# Reading the interface between a minibinder and dephospho-CoA kinase

The binder covered a mostly helical surface of dephospho-CoA kinase, where leucine, isoleucine and phenylalanine side chains lay among charged and polar ones. It was a 63-residue minibinder that met this surface with two helices and their connecting loop. All structures and binding effects here were predicted by computation, and none was measured.

Target sequence: MSRHRKKKLSRAGLVIVITGGIASGKSFVLKHFANLGFETLSLDEIANTFLDRSSPVYVKITQAFPECVSQVDGYLDKRSLSTLVFSNIEKLKLLNSLIHPLIRARYQNIIEDRQRSIVIEIPLMIEAMVRDNYEYENDAIILVKSSYETRLKRIMQRKNMTKERFDAIVALQLSEVVREECADFIIENENPLAVFNQVEKFLHGRFERNSFRY

Starting binder sequence: MDDDDDDSSSSSSKYARLKALQLDILRLVIKFFGDDMDDEDFEFLLKMIKKIMKEIVEIKKKS

The predicted pose of the binder on its target:
Amino acid sequence: MSRHRKKKLSRAGLVIVITGGIASGKSFVLKHFANLGFETLSLDEIANTFLDRSSPVYVKITQAFPECVSQVDGYLDKRSLSTLVFSNIEKLKLLNSLIHPLIRARYQNIIEDRQRSIVIEIPLMIEAMVRDNYEYENDAIILVKSSYETRLKRIMQRKNMTKERFDAIVALQLSEVVREECADFIIENENPLAVFNQVEKFLHGRFERNSFRY
Amino acid sequence: MDDDDDDSSSSSSKYARLKALQLDILRLVIKFFGDDMDDEDFEFLLKMIKKIMKEIVEIKKKS
């Protein structure tokens, strides 16, 4: 009975969160877990489903942002929405207030309904903890790190990106020191083989290979 | 009068609002990053980041 709250996530497998700074290579690490047979998900994919016409919240979004509804086909124009919220802080706040409670509720349903261990990419995991006092329920947080030079090389391949723009986004995120303090495990993403070895080390600590699999 | 309390409110309340704004802007960047932000989007982003960072520094000097 003394451990009843600590065991709520063990009934169907682990909930593993992958996070990290912009251009750290979180998606590469997530894909490796998928290749190992884990169920994987990105929180951004959940967020994007709420902009789909089939979503129950879609009508609410189009009513809140009628200027972003195309006159040609009557559907929400995501580019118009992007332009509007990038130029209007009150519209940005409105969109986030509609979307993020639904993301959190959907996340909770996914982890409660899981049949096995799941790995979820949440880019702003630690920012939400520190800046919004909200922690996505999990068994482990993996921080994916890459050197500044590696991240800069990756990001400069994107259209309209400059070092100044990258540095501004980096300054908006929490420092690596703060993120490292909140993480349970760190993966240094400098090359694929090193990533694979670090994932194996993490899994060995959580899933005793020689004791449980055989 | 009480509706605009930046000068009369505690520094911790203003700091909490600035932190929430940082998170809102980050959510914007993450949501649309794959859709190739244009120059106007980045100019707005840079302006907002500079404003937020200036305000946070000023609050920390007072504390």
């Amino acid at each position: 009975m003394s451990r009843h709250r600590k065991k709520k996530l063990s009934r169907a497998g682990l909930v593993i969160v992958i996070t990290g700074g912009i251009a750290s290579g979180k998606s590469f690490v997530l894909k490796h877990f998928a290749n190992l047979g884990f169920e994987t998900l990105s929180l951004d994919e959940i967020a994007n489903t709420f902009l789909d016409r089939s979503s129950p919240v879609y009508v609410k979004i189009t009513q809140a942002f009628p200027e972003c509804v195309s006159q040609v086909d009557g559907y929400l124009d995501k580019r118009s929405l992007s332009t509007l919220v990038f130029s209007n802080i009150e519209k940005l706040k409105l969109l986030n207030s509609l979307i993020h409670p639904l993301i959190r509720a959907r996340y909770q349903n996914i982890i409660e309904d899981r049949q096995r261990s799941i790995v979820i990419e949440i880019p702003l995991m630690i920012e939400a903890m520190v800046r919004d006092n909200y922690e996505y329920e999990n068994d482990a947080i993996i921080l994916v790190k890459s050197s500044y030079e590696t991240r800069l090389k990756r990001i400069m391949q994107r259209k309209n990106m400059t070092k100044e723009r990258f540095d501004a986004i980096v300054a908006l995120q929490l420092s690596e020191v703060v993120r490292e303090e909140c993480a349970d495990f760190i993966i240094e993403n400098e090359n694929p083989l090193a990533v694979f070895n670090q994932v194996e080390k993490f899994l060995h600590g959580r899933f005793e290979r020689n004791s449980f699999r055989y | 009068m009480d509706d605009d309390d930046d000068d009369s409110s505690s520094s911790s309340s203003k700091y909490a609002r600035l932190k929430a704004l940082q998170l809102d802007i980050l959510r914007l960047v993450i949501k649309f990053f794959g859709d190739d932000m244009d120059d106007e989007d980045f100019e707005f982003l840079l302006k907002m980041i500079k404003k937020i960072m200036k305000e946070i520094v000023e609050i920390k000097k007072k504390s």

Each mutant was made from, and compared with, the best design so far, called the parent.

## 1. Position 43

Tryptophan in place of the binder's Glu43 was predicted to be deleterious. This second-helix glutamate had no steady contact with the target, yet the mutant could not be positioned reliably. The contacts did not explain why.

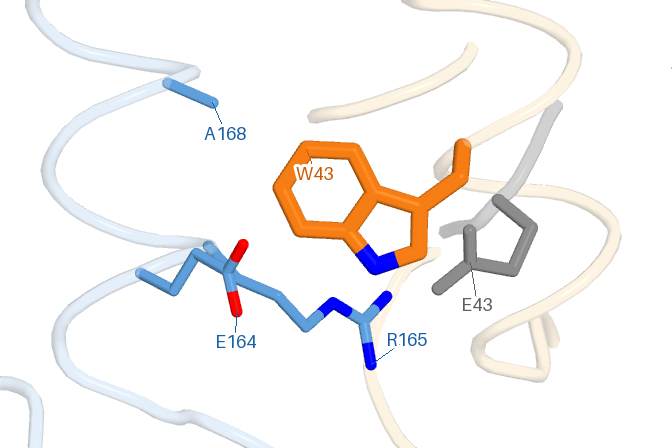
Tryptophan (orange) in place of Glu43 (gray), with target residues Glu164, Arg165 and Ala168 (blue). Throughout, dashed lines are the polar contacts of just the one model drawn; some don't hold up in repeat predictions, and the text doesn't count them.

## 2. Position 42

With glutamate in place of Phe42, the mutant scored far below the parent. The second-helix ring had rested against the target's Asn160, Met161 and Arg165; without it, the binding arrangement was uncertain. A possible charge pair with Arg165 seemed a poor substitute for broad nonpolar contact.

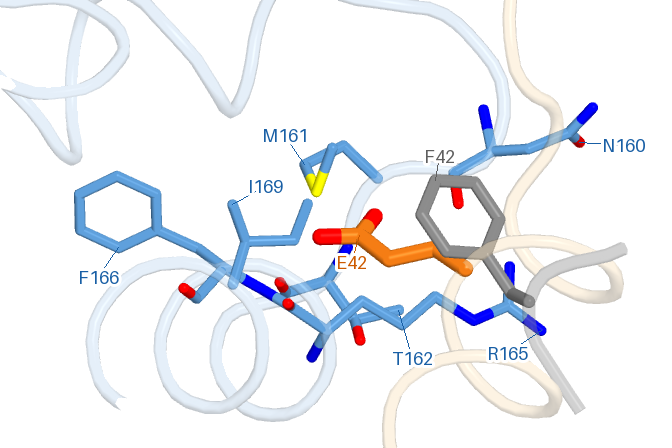
Glutamate in place of Phe42, overlaid on the parent's pose, near target Asn160, Met161 and Arg165.

## 3. Position 42

Valine in place of Phe42 was predicted to bind worse, and no dependable pose emerged. Valine is nonpolar but short, suggesting that reach mattered too. Its smaller penalty than glutamate's fitted a site that preferred hydrocarbon.

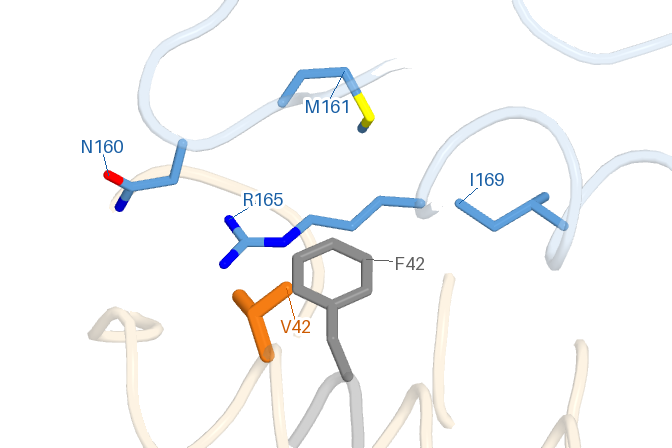
Valine in place of Phe42, near target Asn160, Met161, Arg165 and Ile169.

## 4. Position 23

Histidine in place of Leu23 scored below the parent. From the first helix, leucine had touched the target's Leu124, Glu127, Ala128 and Asp132. The mutant's placement was doubtful, perhaps because a polar ring fitted poorly against the leucine and alanine.

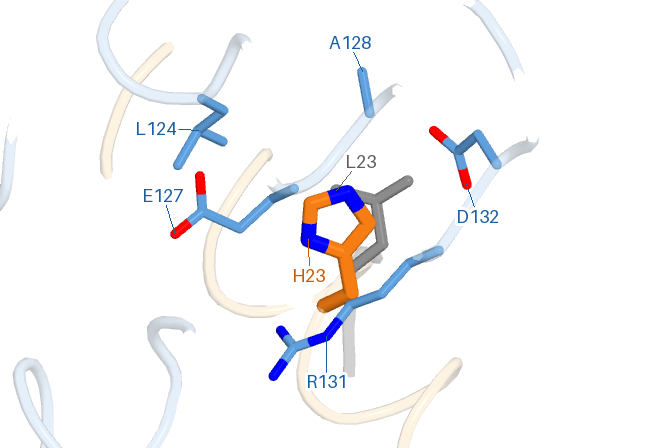
Histidine in place of Leu23, near target Leu124, Glu127, Ala128 and Asp132.

## 5. Position 23

Glutamate in place of Leu23 was predicted to be strongly deleterious, also leaving the pose unresolved. Besides sacrificing nonpolar contact, it would have brought negative charge toward the target's Glu127 and Asp132, which may explain why it fared worse than histidine.

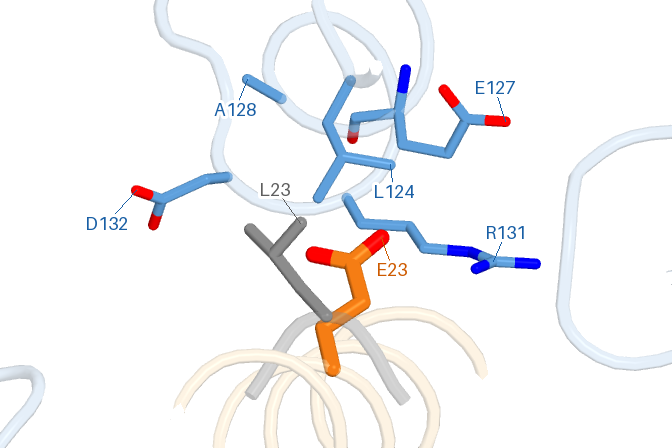
Glutamate in place of Leu23, overlaid on the parent's pose, near target Leu124, Glu127 and Asp132.

## 6. Position 25

Threonine in place of Ile25 gave much worse predicted binding. The first-helix isoleucine had leaned on the target's Leu172, whereas the mutant found no convincing pose. Threonine keeps the branching but is smaller and bears a hydroxyl, probably an unsuitable partner for leucine.

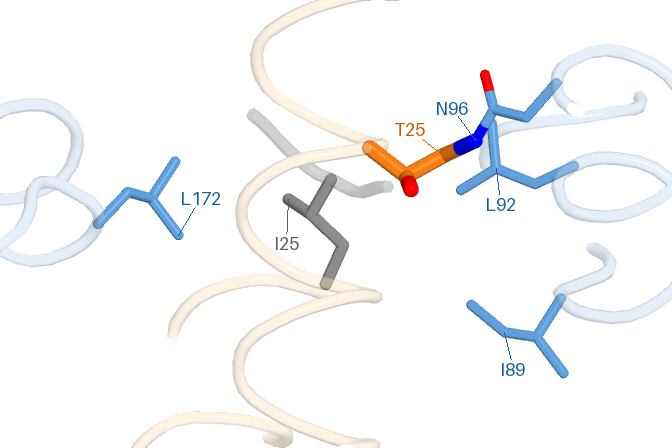
Threonine in place of Ile25, near target Ile89, Leu92 and Leu172.

## 7. Position 28

Methionine in place of Leu28 was predicted to be strongly beneficial. It kept this first-helix position's contacts with the target's Val85, Phe86 and Leu92 and also reached Leu95. Its longer, flexible chain plausibly filled this hydrophobic patch more fully. Elsewhere, the binder's Phe32 gained contact with target Val85, and its Asp41 met target Ser82 and hydrogen-bonded to Thr83. This mutant became the parent.

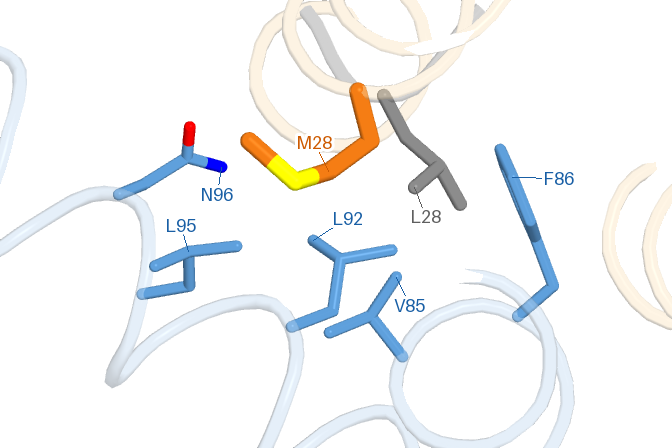
Methionine in place of Leu28, near target Val85, Phe86, Leu92 and Leu95.

## 8. Position 28

Tyrosine in place of Met28 scored far below the new parent. It retained methionine's partners and added a hydrogen bond to target Ser82, while the binder's Phe33 gained target Ile169. However, the binder's Arg27 and Ile30 lost target Asn96 and Asp44, respectively. The rigid ring may have displaced the helix, so that local gains came at its neighbors' expense.

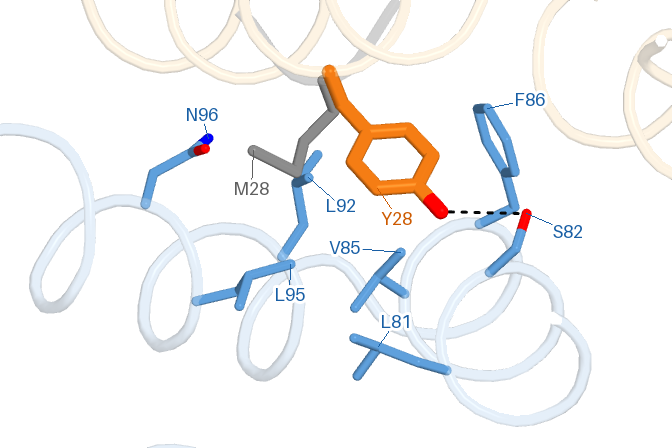
Tyrosine in place of Met28, near target Ser82, Val85, Phe86, Leu92 and Leu95.

## 9. Position 26

Predicted binding was far worse with phenylalanine in place of Leu26. The first-helix leucine had nestled among the target's Leu124, Leu172 and Gln173, but the mutant could not be placed with confidence. Since both side chains are hydrophobic, size or shape was the likely obstacle.

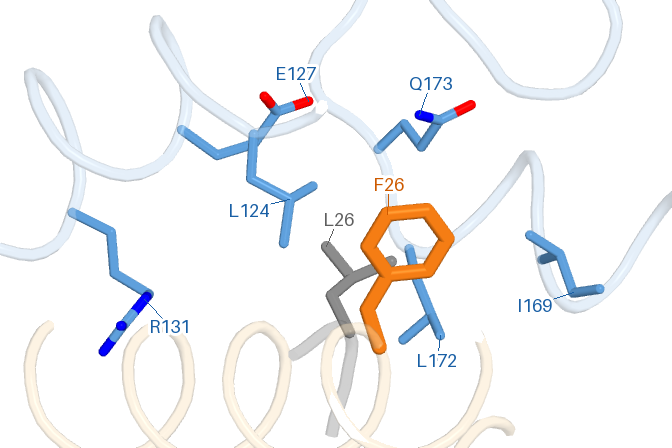
Phenylalanine in place of Leu26, near target Leu124, Leu172 and Gln173.

## 10. Position 29

Phenylalanine in place of Val29 was predicted to bind better. On the first helix, valine had touched the target's Phe86 and Ile169; the ring kept Ile169 and exchanged Phe86 for Ile22, apparently finding nonpolar space beyond valine's reach. The binder's Asp24 gained packing against target Asn96, although its Met28, Phe33 and Met53 lost target Val85, Ile22 and Ala171, respectively. The new parent carried both Met28 and Phe29.

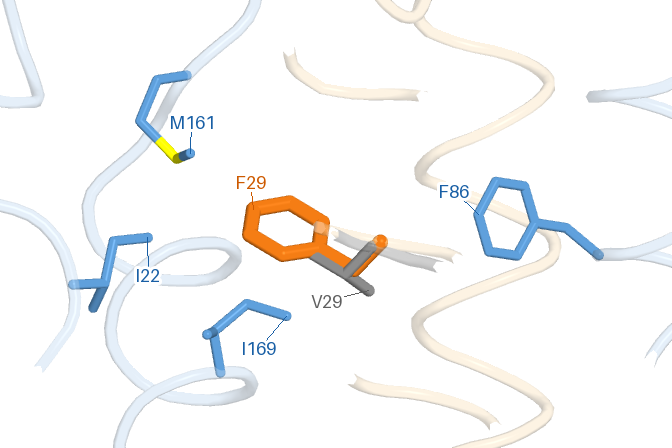
Phenylalanine in place of Val29, near target Ile22, Phe86 and Ile169.

## 11. Position 45

The mutant with phenylalanine in place of Leu45 scored well below the parent. The second-helix leucine had touched target Phe86, and the ring added Ile169 and Leu172. The binder's Asp24 gained target Leu92, while its Asp41 lost Phe86. Crowding was possible, but these contacts did not clearly account for so large a drop.

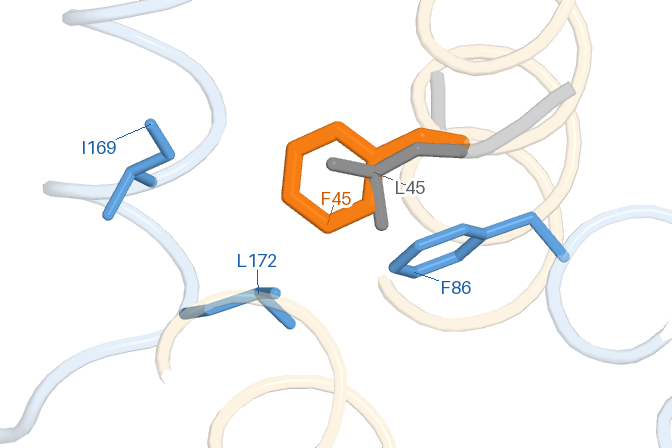
Phenylalanine in place of Leu45, near target Phe86, Ile169 and Leu172.

## 12. Position 24

Glutamine in place of Asp24 was predicted to be highly deleterious. The first-helix aspartate had sat against target Asn96, with a hydrogen bond involving backbone. No trustworthy pose was found for glutamine, whose extra length or missing charge may have upset this close polar fit.

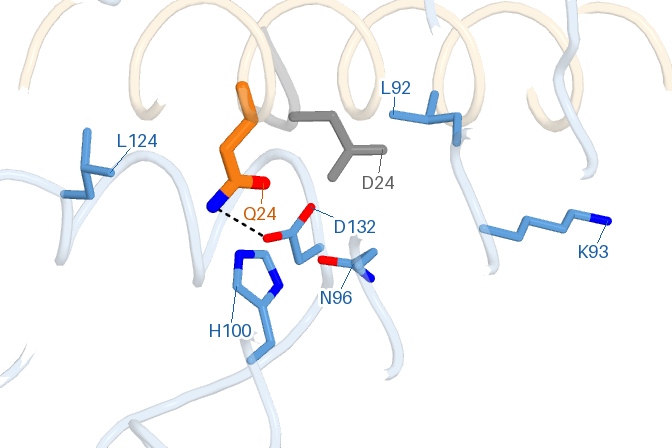
Glutamine in place of Asp24, near target Leu92, Lys93, Asn96 and His100.

## 13. Position 22

With glutamate in place of Gln22, the design was predicted to bind much worse. This first-helix residue still touched the target's Arg131 and Leu172, and its hydrogen bond to Arg131 became a salt bridge. Stripping water from a charge beside leucine may have cost more than the bridge returned. The binder's Asp24 and Met53 gained contacts, but its Phe32 lost target Val85, and its Asp41 lost packing against Ser82 and Phe86.

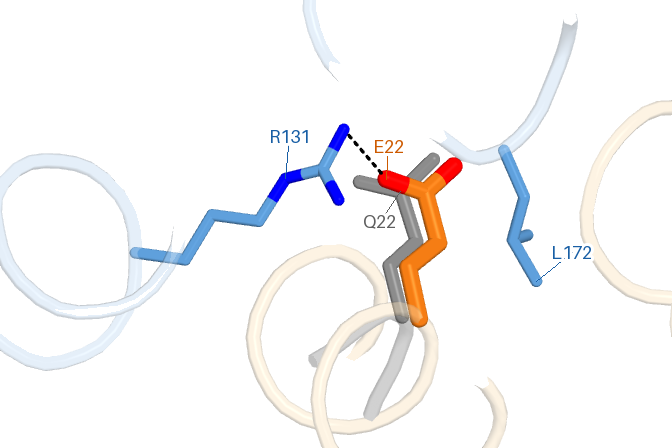
Glutamate in place of Gln22, with target Arg131 and Leu172.

## 14. Position 39

Tyrosine in place of Asp39 left the mutant scoring far below the parent. The second-helix aspartate had formed a salt bridge with target Arg165, which tyrosine merely lay against. The binder's Asp41 also lost packing against target Ser82. Here, charge pairing appeared more valuable than aromatic bulk.

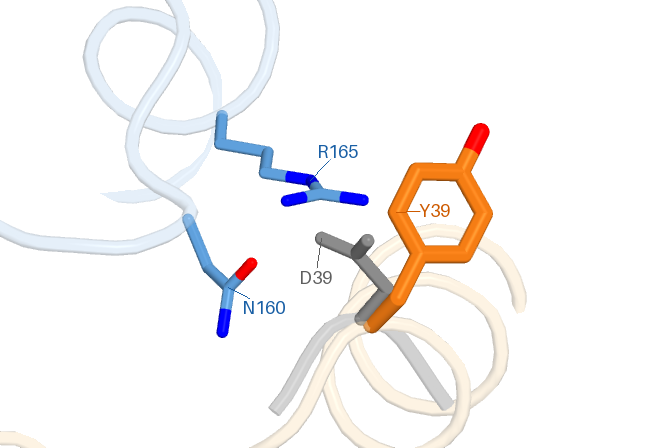
Tyrosine in place of Asp39, with target Asn160 and Arg165.

## 15. Position 26

Arginine in place of Leu26 was predicted to be severely deleterious, and its binding geometry remained uncertain. It would have put a long, charged chain between the target's Leu124 and Leu172. Together with the phenylalanine result, this suggested a site suited to a compact aliphatic residue.

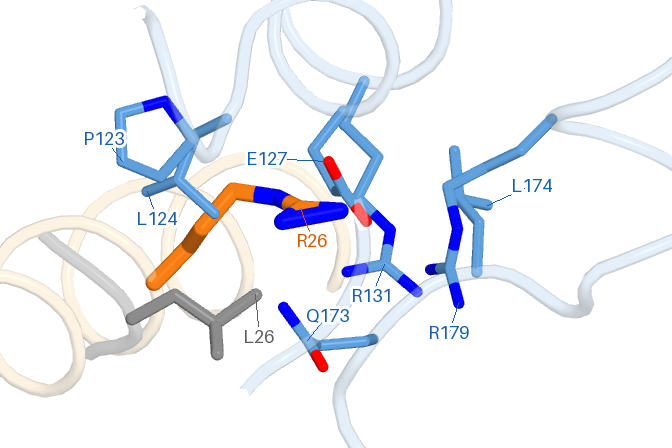
Arginine in place of Leu26, overlaid on the parent's pose, near target Leu124, Glu127 and Gln173.

## What the target favored

The best design carried methionine in place of Leu28 and phenylalanine in place of Val29. It scored far above the start, with a confidently predicted interface.

Final binder sequence: MDDDDDDSSSSSSKYARLKALQLDILRMFIKFFGDDMDDEDFEFLLKMIKKIMKEIVEIKKKS

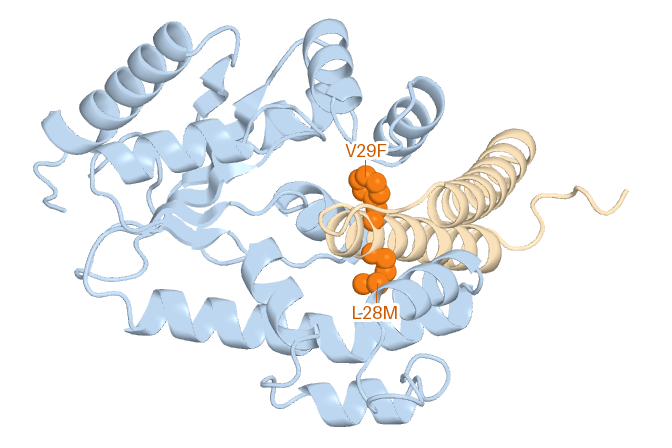
The final complex, with the target pale blue, the binder pale orange and the substituted side chains as orange spheres.

The predictions favored a hydrophobic center shaped to each site. On the binder, that meant flexible Met28 against target Phe86, Leu92 and Leu95, aromatic Phe29 toward Ile22 and Ile169, and aromatic Phe42 against Met161 and Arg165. They favored keeping the binder's aliphatic Leu23, Ile25 and Leu26 around target Leu124 and Leu172, and its Leu45 against Phe86. Binder residues Phe32 and Phe33 also packed extensively but were not varied.

Among polar contacts, the predictions preferred neutral Gln22 beside target Arg131, short Asp24 beside Asn96, and acidic Asp39 paired with Arg165. They disfavored polar or charged replacements at binder positions 23, 25, 26 and 42, a smaller side chain at 42, and the aromatic rings tried at 26, 28, 39, 43 and 45. An added contact, hydrogen bond or salt bridge did not by itself ensure better predicted binding.